Side-chain swaps in a minibinder against the Gnk2-homologous domain of CRK42

The starting design is a helical minibinder of 84 residues that lays two of its helices against the Gnk2-homologous domain of cysteine-rich receptor-like protein kinase 42 (CRK42) from Arabidopsis thaliana.

Target sequence: TVSGLFCGGRSKSSADPNYIPTFVEDMHSLSLKLTTRRFATESLNSTTSIYALIQCHDDLSPSDCQLCYAIARTRIPRCLPSSSARIFLDGCFLRYETYEF

Starting design: NKKKLEKELKKKKDELILSLQTYLFAEFMAMGIGKKKAIKLASKIFGLSKKEAKILKKFLDNRQLFLNFLKEMEIEINEIAKMI

Predicted starting complex, target first:
């Protein structure tokens, strides 16, 4: 169950057509990292920077963690093109920012 | 007129978000249950037509095609916003 979705920051400039594609790349990379971990971060080494973090609760099974991330990554786009977002689910937390954190 | 443009802008923004949500769901599910089942499930959840399901398959087969689609949608949205 979604506990909260919070959009913050200013809308990312519409002059950067790579912003949303970069978000998708970050979400893909997190999914690959999450296959072996319960916590992952991602940042692309490019002119468009989106820093993302997924953290699952320690007592989730690996499959439940992956399911939680699937839900989180599906819902957090409602904040785009905001430069900041956080989504809290019962079992995991997903966050993105345009700055390293 | 301005109201018509604002309605079109909202519609395009909603379409972008829905496209993102549909793709992100199906991409992740496909890793676990395969593309065919993932597309069937996404079609039910997001109400995809046969045409939309075929397009989703193309995007799952070629992520760069989806990324290019997103770039084009964002450019279109920005052009409409400039008219307002």
């Amino acid at each position: 169950t979604v506990s909260g979705l919070f959009c913050g920051g200013r809308s990312k400039s519409s002059a950067d057509p790579n912003y949303i594609p970069t978000f998708v790349e970050d979400m893909h990379s997190l999914s690959l990292k999450l296959t072996t971990r319960r916590f992952a971060t991602e940042s692309l080494n490019s002119t468009t920077s989106i820093y993302a973090l997924i953290q699952c609760h320690d007592d989730l099974s690996p499959s439940d963690c992956q399911l939680c991330y699937a839900i989180a990554r599906t819902r957090i786009p409602r904040c785009l093109p905001s430069s900041s977002a956080r989504i809290f689910l019962d079992g995991c937390f997903l966050r993105y920012e345009t700055y390293e954190f | 007129n301005k109201k018509k443009l604002e309605k079109e802008l909202k519609k395009k923004k909603d379409e972008l978000i829905l496209s993102l949500q549909t793709y992100l769901f199906a991409e992740f599910m496909a890793m676990g249950i395969g593309k065919k089942k993932a597309i069937k499930l996404a079609s039910k959840i997001f109400g995809l037509s046969k045409k939309e399901a075929k397009i989703l398959k193309k995007f799952l087969d070629n992520r760069q095609l989806f990324l290019n689609f997103l770039k084009e949608m964002e450019i279109e949205i920005n052009e409409i916003a400039k008219m307002i």

Binder helix 1 reaches both of the target helices that form the site. Its Leu20 and Leu24 make nonpolar contacts, its Gln21 hydrogen-bonds to the backbone of target Thr74, and its Glu27 pairs with target Arg73. Binder helix 4 follows the target from His28 back to the loop around Ser14.

All structures and outcomes described here are computed from predicted models of the interface, not measured. Each candidate is made from, and compared with, the best design so far, called the reference.

1. The first candidate changes binder leucine 24 to glutamate. The leucine, on helix 1, rests against target Met27 and Arg73. The result is a large predicted loss, and the starting design remains the reference. The model cannot place this binder reliably, so there are no new contacts to read. A likely cause is the cost of burying a charge beside Met27, even with an arginine nearby.

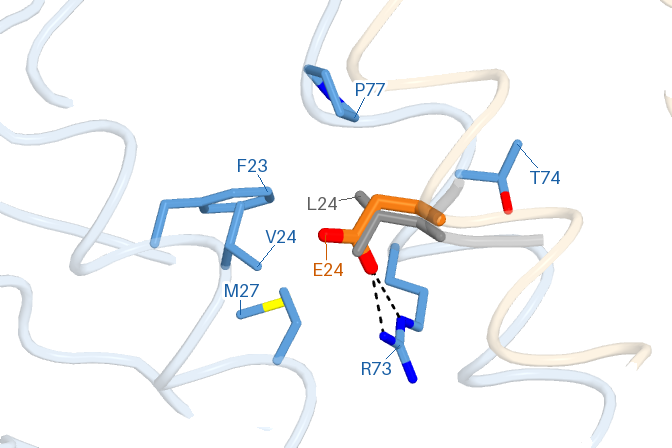
Binder leucine 24 to glutamate, with the old side chain in gray, the new one in orange, and target residues including Met27 and Arg73 in blue. Only one of the repeated predictions is pictured each time, with dashes for its possible hydrogen bonds; the discussion ignores those that don't recur across predictions.

2. On binder helix 4, asparagine 78, which touches target Ser14, changes to glutamine. Predicted binding is essentially unchanged, and the swap is not kept. Gln78 still meets Ser14, while binder Glu74 loses contact with target Ile20. This edge of the site seems indifferent to a slightly longer amide.

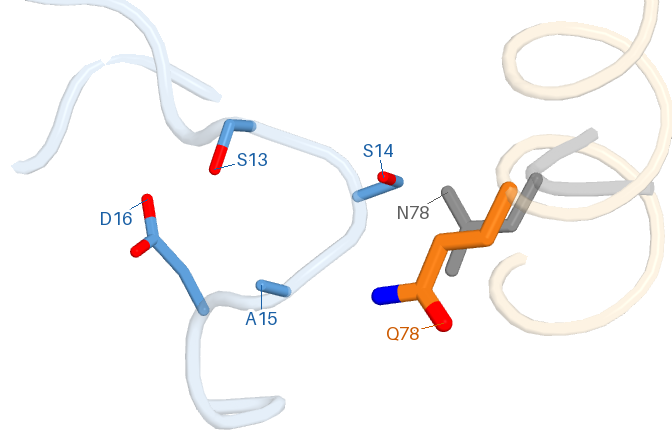
Binder asparagine 78 to glutamine, with target Ser13, Ser14, Ala15 and Asp16.

3. This candidate changes binder phenylalanine 28 to glycine, removing a helix 1 ring that lies against target Gln66 and Ala70. It is expected to be a stronger binder and becomes the reference. Gly28 only grazes target Ala70 and Arg73, but its neighbors engage: binder Phe25 gains a backbone hydrogen bond to target Thr74, binder Met29 reaches target Leu67, and binder Met31 meets target Ser31. Glycine usually destabilizes a helix, so the benefit probably comes from removing bulk that holds the two surfaces apart.

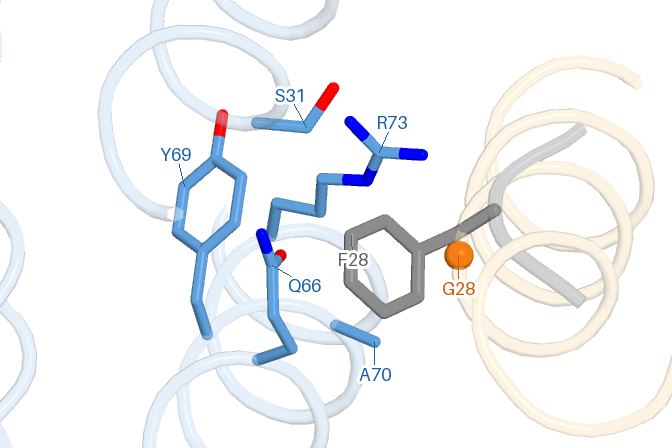
Binder phenylalanine 28 to glycine, with target Gln66, Ala70 and Arg73.

4. Binder phenylalanine 25 changes to leucine. The phenylalanine, on helix 1, meets target Thr74 through both packing and a backbone hydrogen bond. A predicted loss follows, and the reference stands. Leu25 still touches Thr74, but the hydrogen bond disappears, as does the contact between binder Met29 and target Leu67. A broad, flat ring may seat this stretch of helix better than a branched chain does.

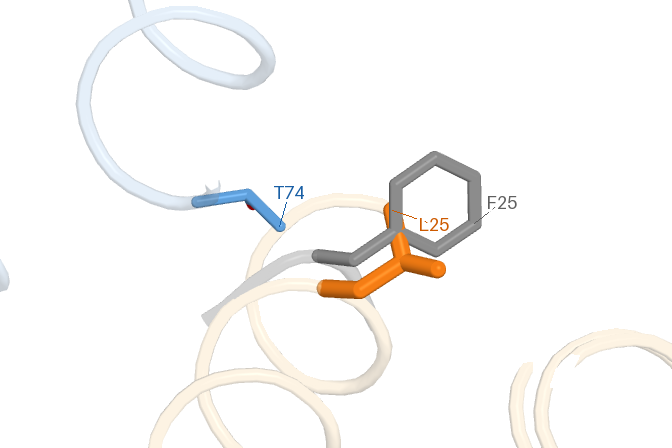
Binder phenylalanine 25 to leucine, with target Thr74.

5. The next swap is phenylalanine 46 to tyrosine on binder helix 2, where the ring only brushes target Thr74. The candidate is expected to be a weaker binder and is set aside. Tyr46 is just as peripheral, yet binder Gln21 loses its packing with Thr74, binder Phe25 its hydrogen bond, and binder Met29 its contact with target Leu67. The added hydroxyl may act indirectly, by shifting helix 1.

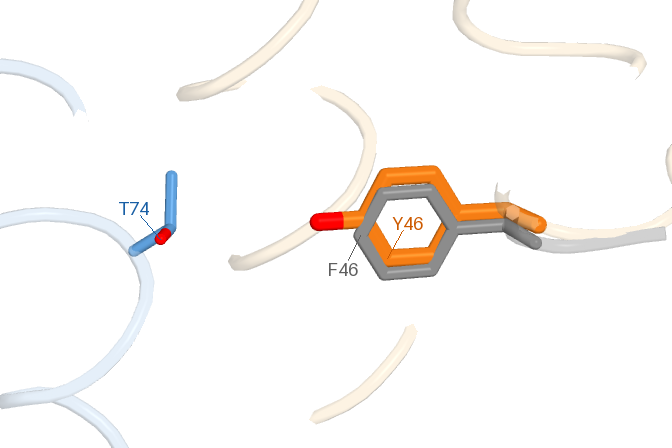
Binder phenylalanine 46 to tyrosine, with target Thr74.

6. Binder phenylalanine 66, a helix 4 residue lying against target Val24, changes to leucine. There is no clear predicted gain or loss, so Phe66 stays. Leu66 hardly reaches Val24, but binder Gln21 picks up target Pro77 and binder Leu70 picks up target Ile20. These contacts plausibly offset the smaller side chain.

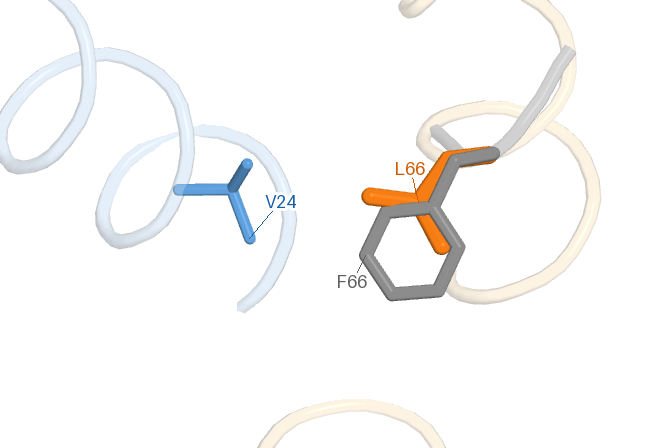
Binder phenylalanine 66 to leucine, with target Val24.

7. Two swaps come together on binder helix 1: leucine 24 to glutamine and methionine 31 to glutamine. The leucine contacts target Met27 and Arg73, with a backbone hydrogen bond to the latter, and the methionine contacts target Ser31 and Gln66. The pair brings a large predicted loss and is dropped. Gln24 keeps both neighbors and hydrogen-bonds to Arg73, Gln31 hydrogen-bonds to Ser31, and binder Gln21 loses its packing with target Thr74. The hydrogen bonds probably fail to repay the cost of stripping water from the amides, although the share of each swap is unknown.

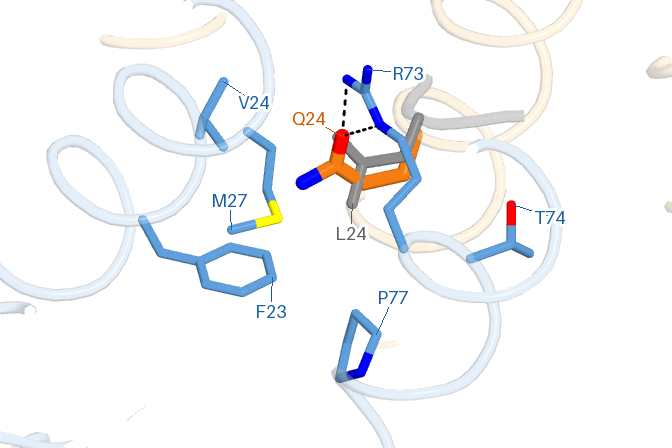
Binder leucine 24 to glutamine, with target Phe23, Met27 and Arg73.

8. Binder glycine 32 changes to isoleucine, at a helix 1 position with no consistent contact with the target. The outcome is a predicted gain, and Ile32 joins Gly28 in the reference. The new side chain lies against target Gln66 and Leu67. It appears to cover unused surface, and it may also steady the helix by replacing a flexible glycine.

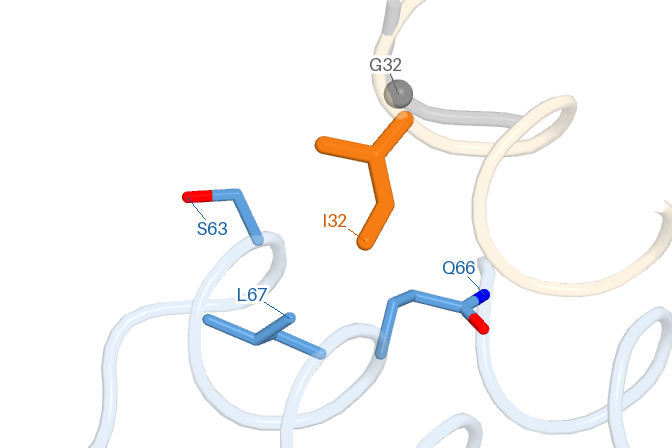
Binder glycine 32 to isoleucine, with target Ser63, Gln66 and Leu67.

9. This candidate combines glutamine 21 to tyrosine with glutamate 27 to tyrosine, both on binder helix 1. The glutamine touches target Thr74 and hydrogen-bonds to its backbone, while the glutamate hydrogen-bonds to target His28 and forms a salt bridge with target Arg73. A much weaker binder is expected, and neither swap is kept. No dependable bound arrangement emerges. Trading two well-matched polar groups for bulky rings is a plausible cause, but their effects cannot be separated.

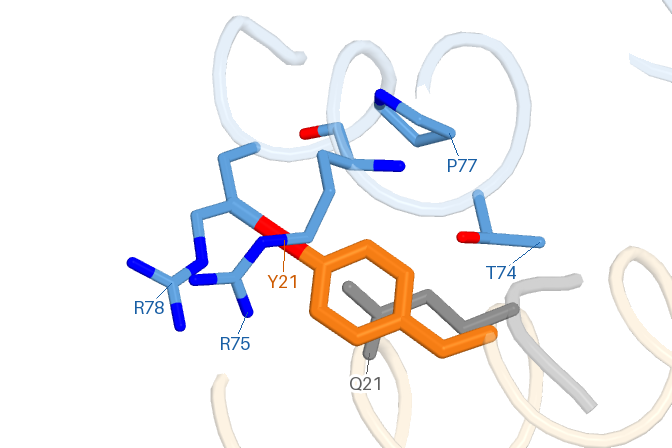
Binder glutamine 21 to tyrosine, with target Thr74, Arg75, Pro77 and Arg78.

10. Binder phenylalanine 25 changes to aspartate, and binder leucine 67 to phenylalanine. Phe25 sits on target Thr74, while the leucine, on helix 4, fits against target Pro21, Val24 and Glu25. The predicted loss is large, and the reference is unchanged. The modelled placement is too uncertain to show contacts. The aspartate puts a charge where a ring was, and the new phenylalanine may crowd its site; either or both could be responsible.

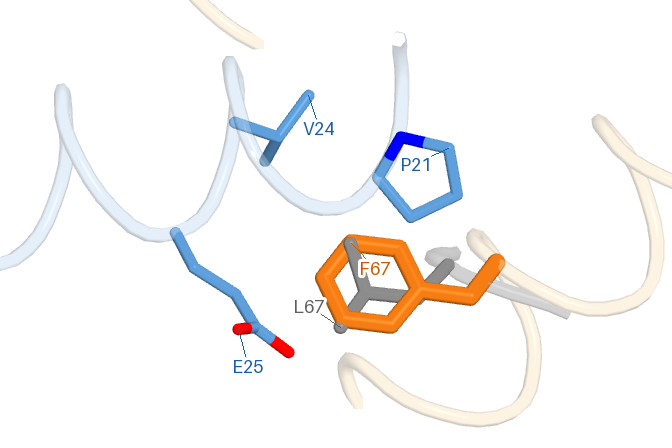
Binder leucine 67 to phenylalanine, with target Pro21, Val24 and Glu25.

11. Binder glutamine 21, the hydrogen-bond partner of the target Thr74 backbone, changes to histidine. This candidate is expected to be a weaker binder, so Gln21 stays. His21 touches target Thr74 and Pro77, and binder Asn78 gains contact with target Ala15, but the hydrogen bond is gone. The rigid ring probably cannot put a donor where the flexible amide does, and extra packing does not seem to compensate.

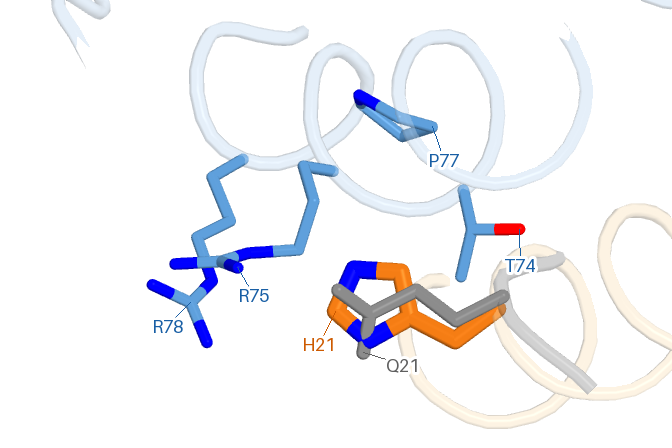
Binder glutamine 21 to histidine, with target Thr74 and Pro77.

12. The binder takes two swaps, leucine 20 to valine on helix 1 and glutamate 74 to glutamine on helix 4. The leucine contacts target Ile20 and Pro77, and the glutamate contacts target Pro17 and Ile20. Together they give a predicted gain, and both enter the reference. The valine meets target Phe23, Val24 and Pro77, while the glutamine keeps Pro17. Binder Ile17 gains target Pro77, binder Tyr23 gains target Val24, and binder Lys71 moves from target Pro21 to Pro17. The smaller valine may let helix 1 settle, and a neutral amide may suit its nonpolar neighbors, but neither swap can be credited alone.

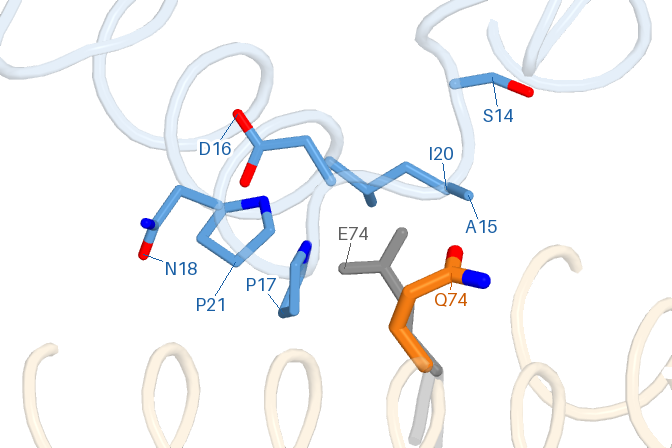
Binder glutamate 74 to glutamine, with target Asp16, Pro17 and Ile20.

13. Binder glutamine 21 changes to tyrosine, and binder glutamate 27 to glutamine. Gln21 hydrogen-bonds to the target Thr74 backbone and also touches target Pro77, while Glu27 engages target His28 and Arg73. The candidate is expected to be a far weaker binder and is discarded. Tyr21 spreads over target Thr74, Pro77 and Arg78 without the backbone bond. Gln27 hydrogen-bonds to target Ser31 and Arg73, but lacks the salt bridge and the bond to His28. The original polar pairings seem to be worth more than their replacements, though the two positions are again changed together.

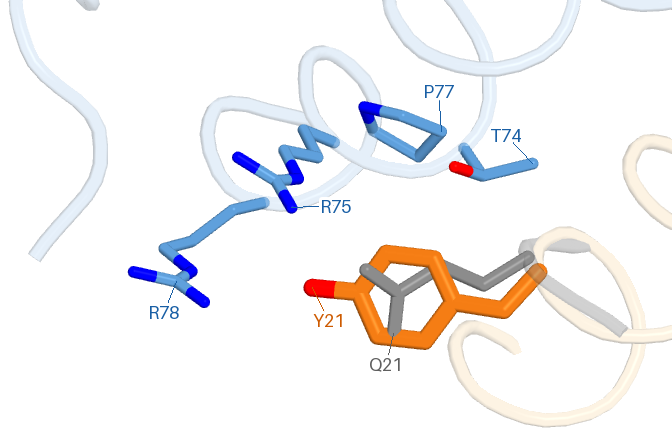
Binder glutamine 21 to tyrosine, with target Thr74, Pro77 and Arg78.

14. Binder methionine 31, which rests against target Ser31, changes to lysine. A large predicted loss results, and the methionine is retained. Lys31 only skims target Ser31, Leu32 and Thr35. Binder Met29 loses target Leu67, binder Ile32 loses target Gln66, and binder Lys71 returns from target Pro17 to Pro21. A charge with no evident partner probably loosens this end of helix 1, which fits the predicted loss in the candidate carrying a polar glutamine here.

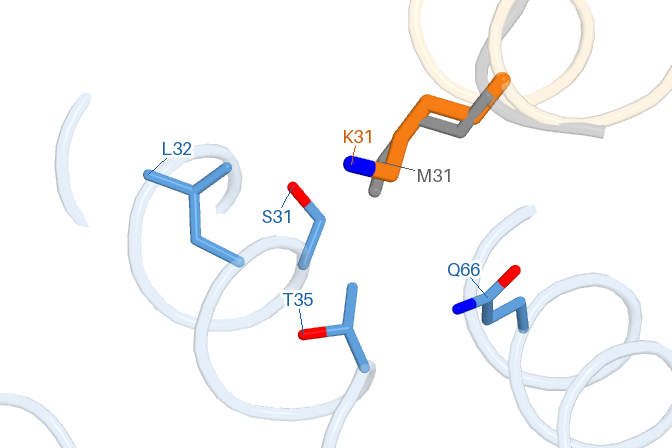
Binder methionine 31 to lysine, with target Ser31, Leu32, Thr35 and Gln66.

15. Binder phenylalanine 25, still against target Thr74, changes to tyrosine. Predicted binding holds level, and the reference keeps Phe25. Tyr25 makes the same contact. Set beside the leucine and aspartate candidates, this suggests that the aromatic ring is what counts and that there is room for a hydroxyl.

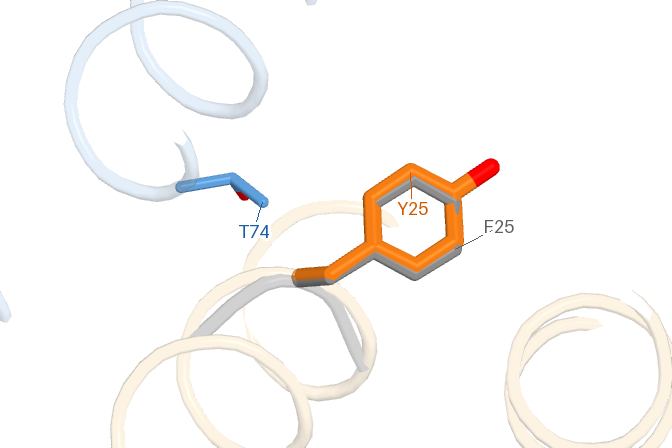
Binder phenylalanine 25 to tyrosine, with target Thr74.

16. On binder helix 4, arginine 63 changes to leucine. The arginine forms a salt bridge with target Glu25, and both touches and hydrogen-bonds to target His28. The candidate is expected to bind about as well as the reference, which stays in place. Leu63 keeps only the packing with His28. The lost polar contacts may be exposed to water, where such pairings often add little.

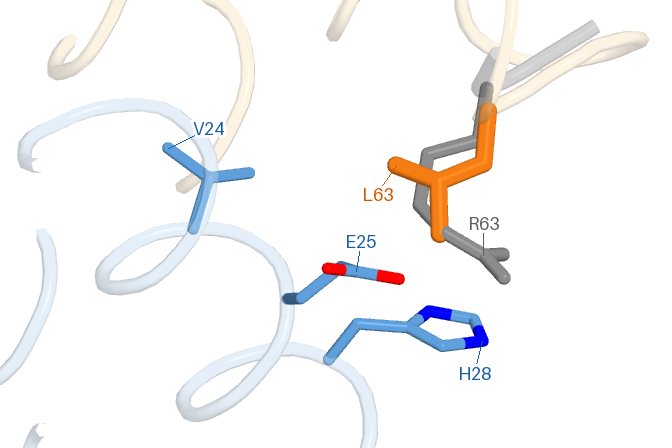
Binder arginine 63 to leucine, with target Val24, Glu25 and His28.

17. Binder asparagine 78, now hydrogen-bonded to the backbone of target Ala15, changes to isoleucine. The predicted effect is neutral, and the swap is not adopted. Ile78 lies against target Ser14, Ala15 and Pro17, while binder Gln74 gains packing with target Ile20 and a hydrogen bond to its backbone. As with glutamine at position 78, the loop seems to accept different contacts without favoring them.

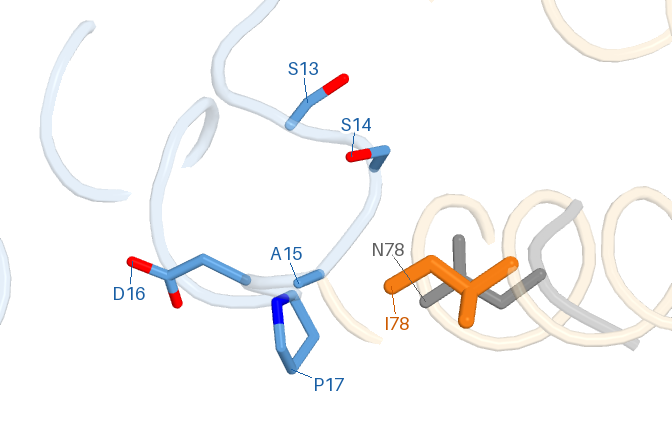
Binder asparagine 78 to isoleucine, with target Ser14, Ala15 and Pro17.

18. Binder isoleucine 32, in contact with target Gln66 and Leu67, changes to leucine. Little changes in predicted binding, so Ile32 remains. The leucine keeps both contacts and adds target Ser63. The position appears to need nonpolar bulk more than a particular branching pattern.

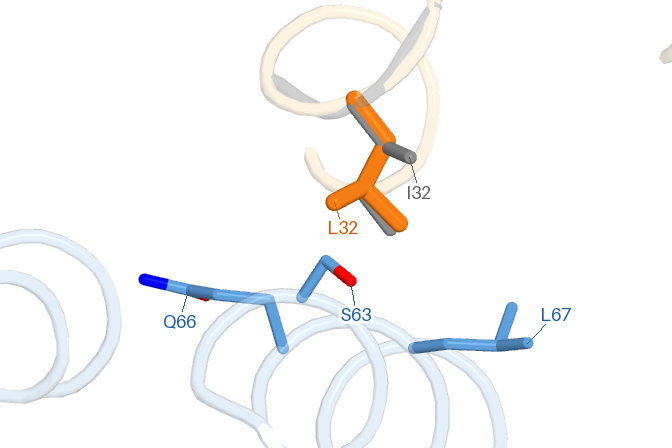
Binder isoleucine 32 to leucine, with target Ser63, Gln66 and Leu67.

The best design of the series is candidate 12, which carries leucine 20 to valine, phenylalanine 28 to glycine, glycine 32 to isoleucine and glutamate 74 to glutamine. It is expected to be a much stronger binder than the starting design, and its interface is modelled with confidence.

Final design: NKKKLEKELKKKKDELILSVQTYLFAEGMAMIIGKKKAIKLASKIFGLSKKEAKILKKFLDNRQLFLNFLKEMQIEINEIAKMI

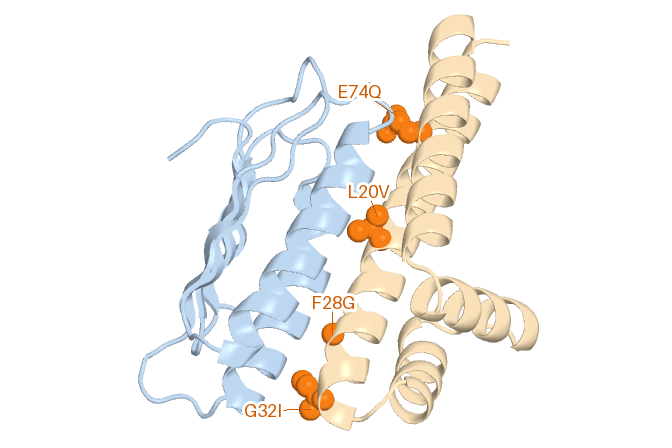
The whole final complex, with the target in pale blue, the binder in pale orange, and the side chains that differ from the start as orange spheres.

Against this target, the predictions favor a closely seated helix 1 on the binder. It does best with nonpolar Leu24 against target Met27 and Arg73, an aromatic ring at position 25 against target Thr74, Met31 beside target Ser31, and isoleucine or leucine at position 32 over target Gln66 and Leu67. Glycine is preferred to phenylalanine at binder position 28, and binder Val20 and Gln74 are favored as a pair. Among polar contacts, the best supported is the bond from binder Gln21 to the target Thr74 backbone. Binder Glu27, between target His28 and Arg73, also looks worth keeping, although it is never changed alone.

Binder helix 4 covers target Pro17, Pro21 and Val24, and tolerates the swaps tried at positions 63, 66 and 78. The predictions disfavor glutamate at binder position 24, lysine at 31, glutamine at both together, rings in place of Gln21, and a hydroxyl on Phe46.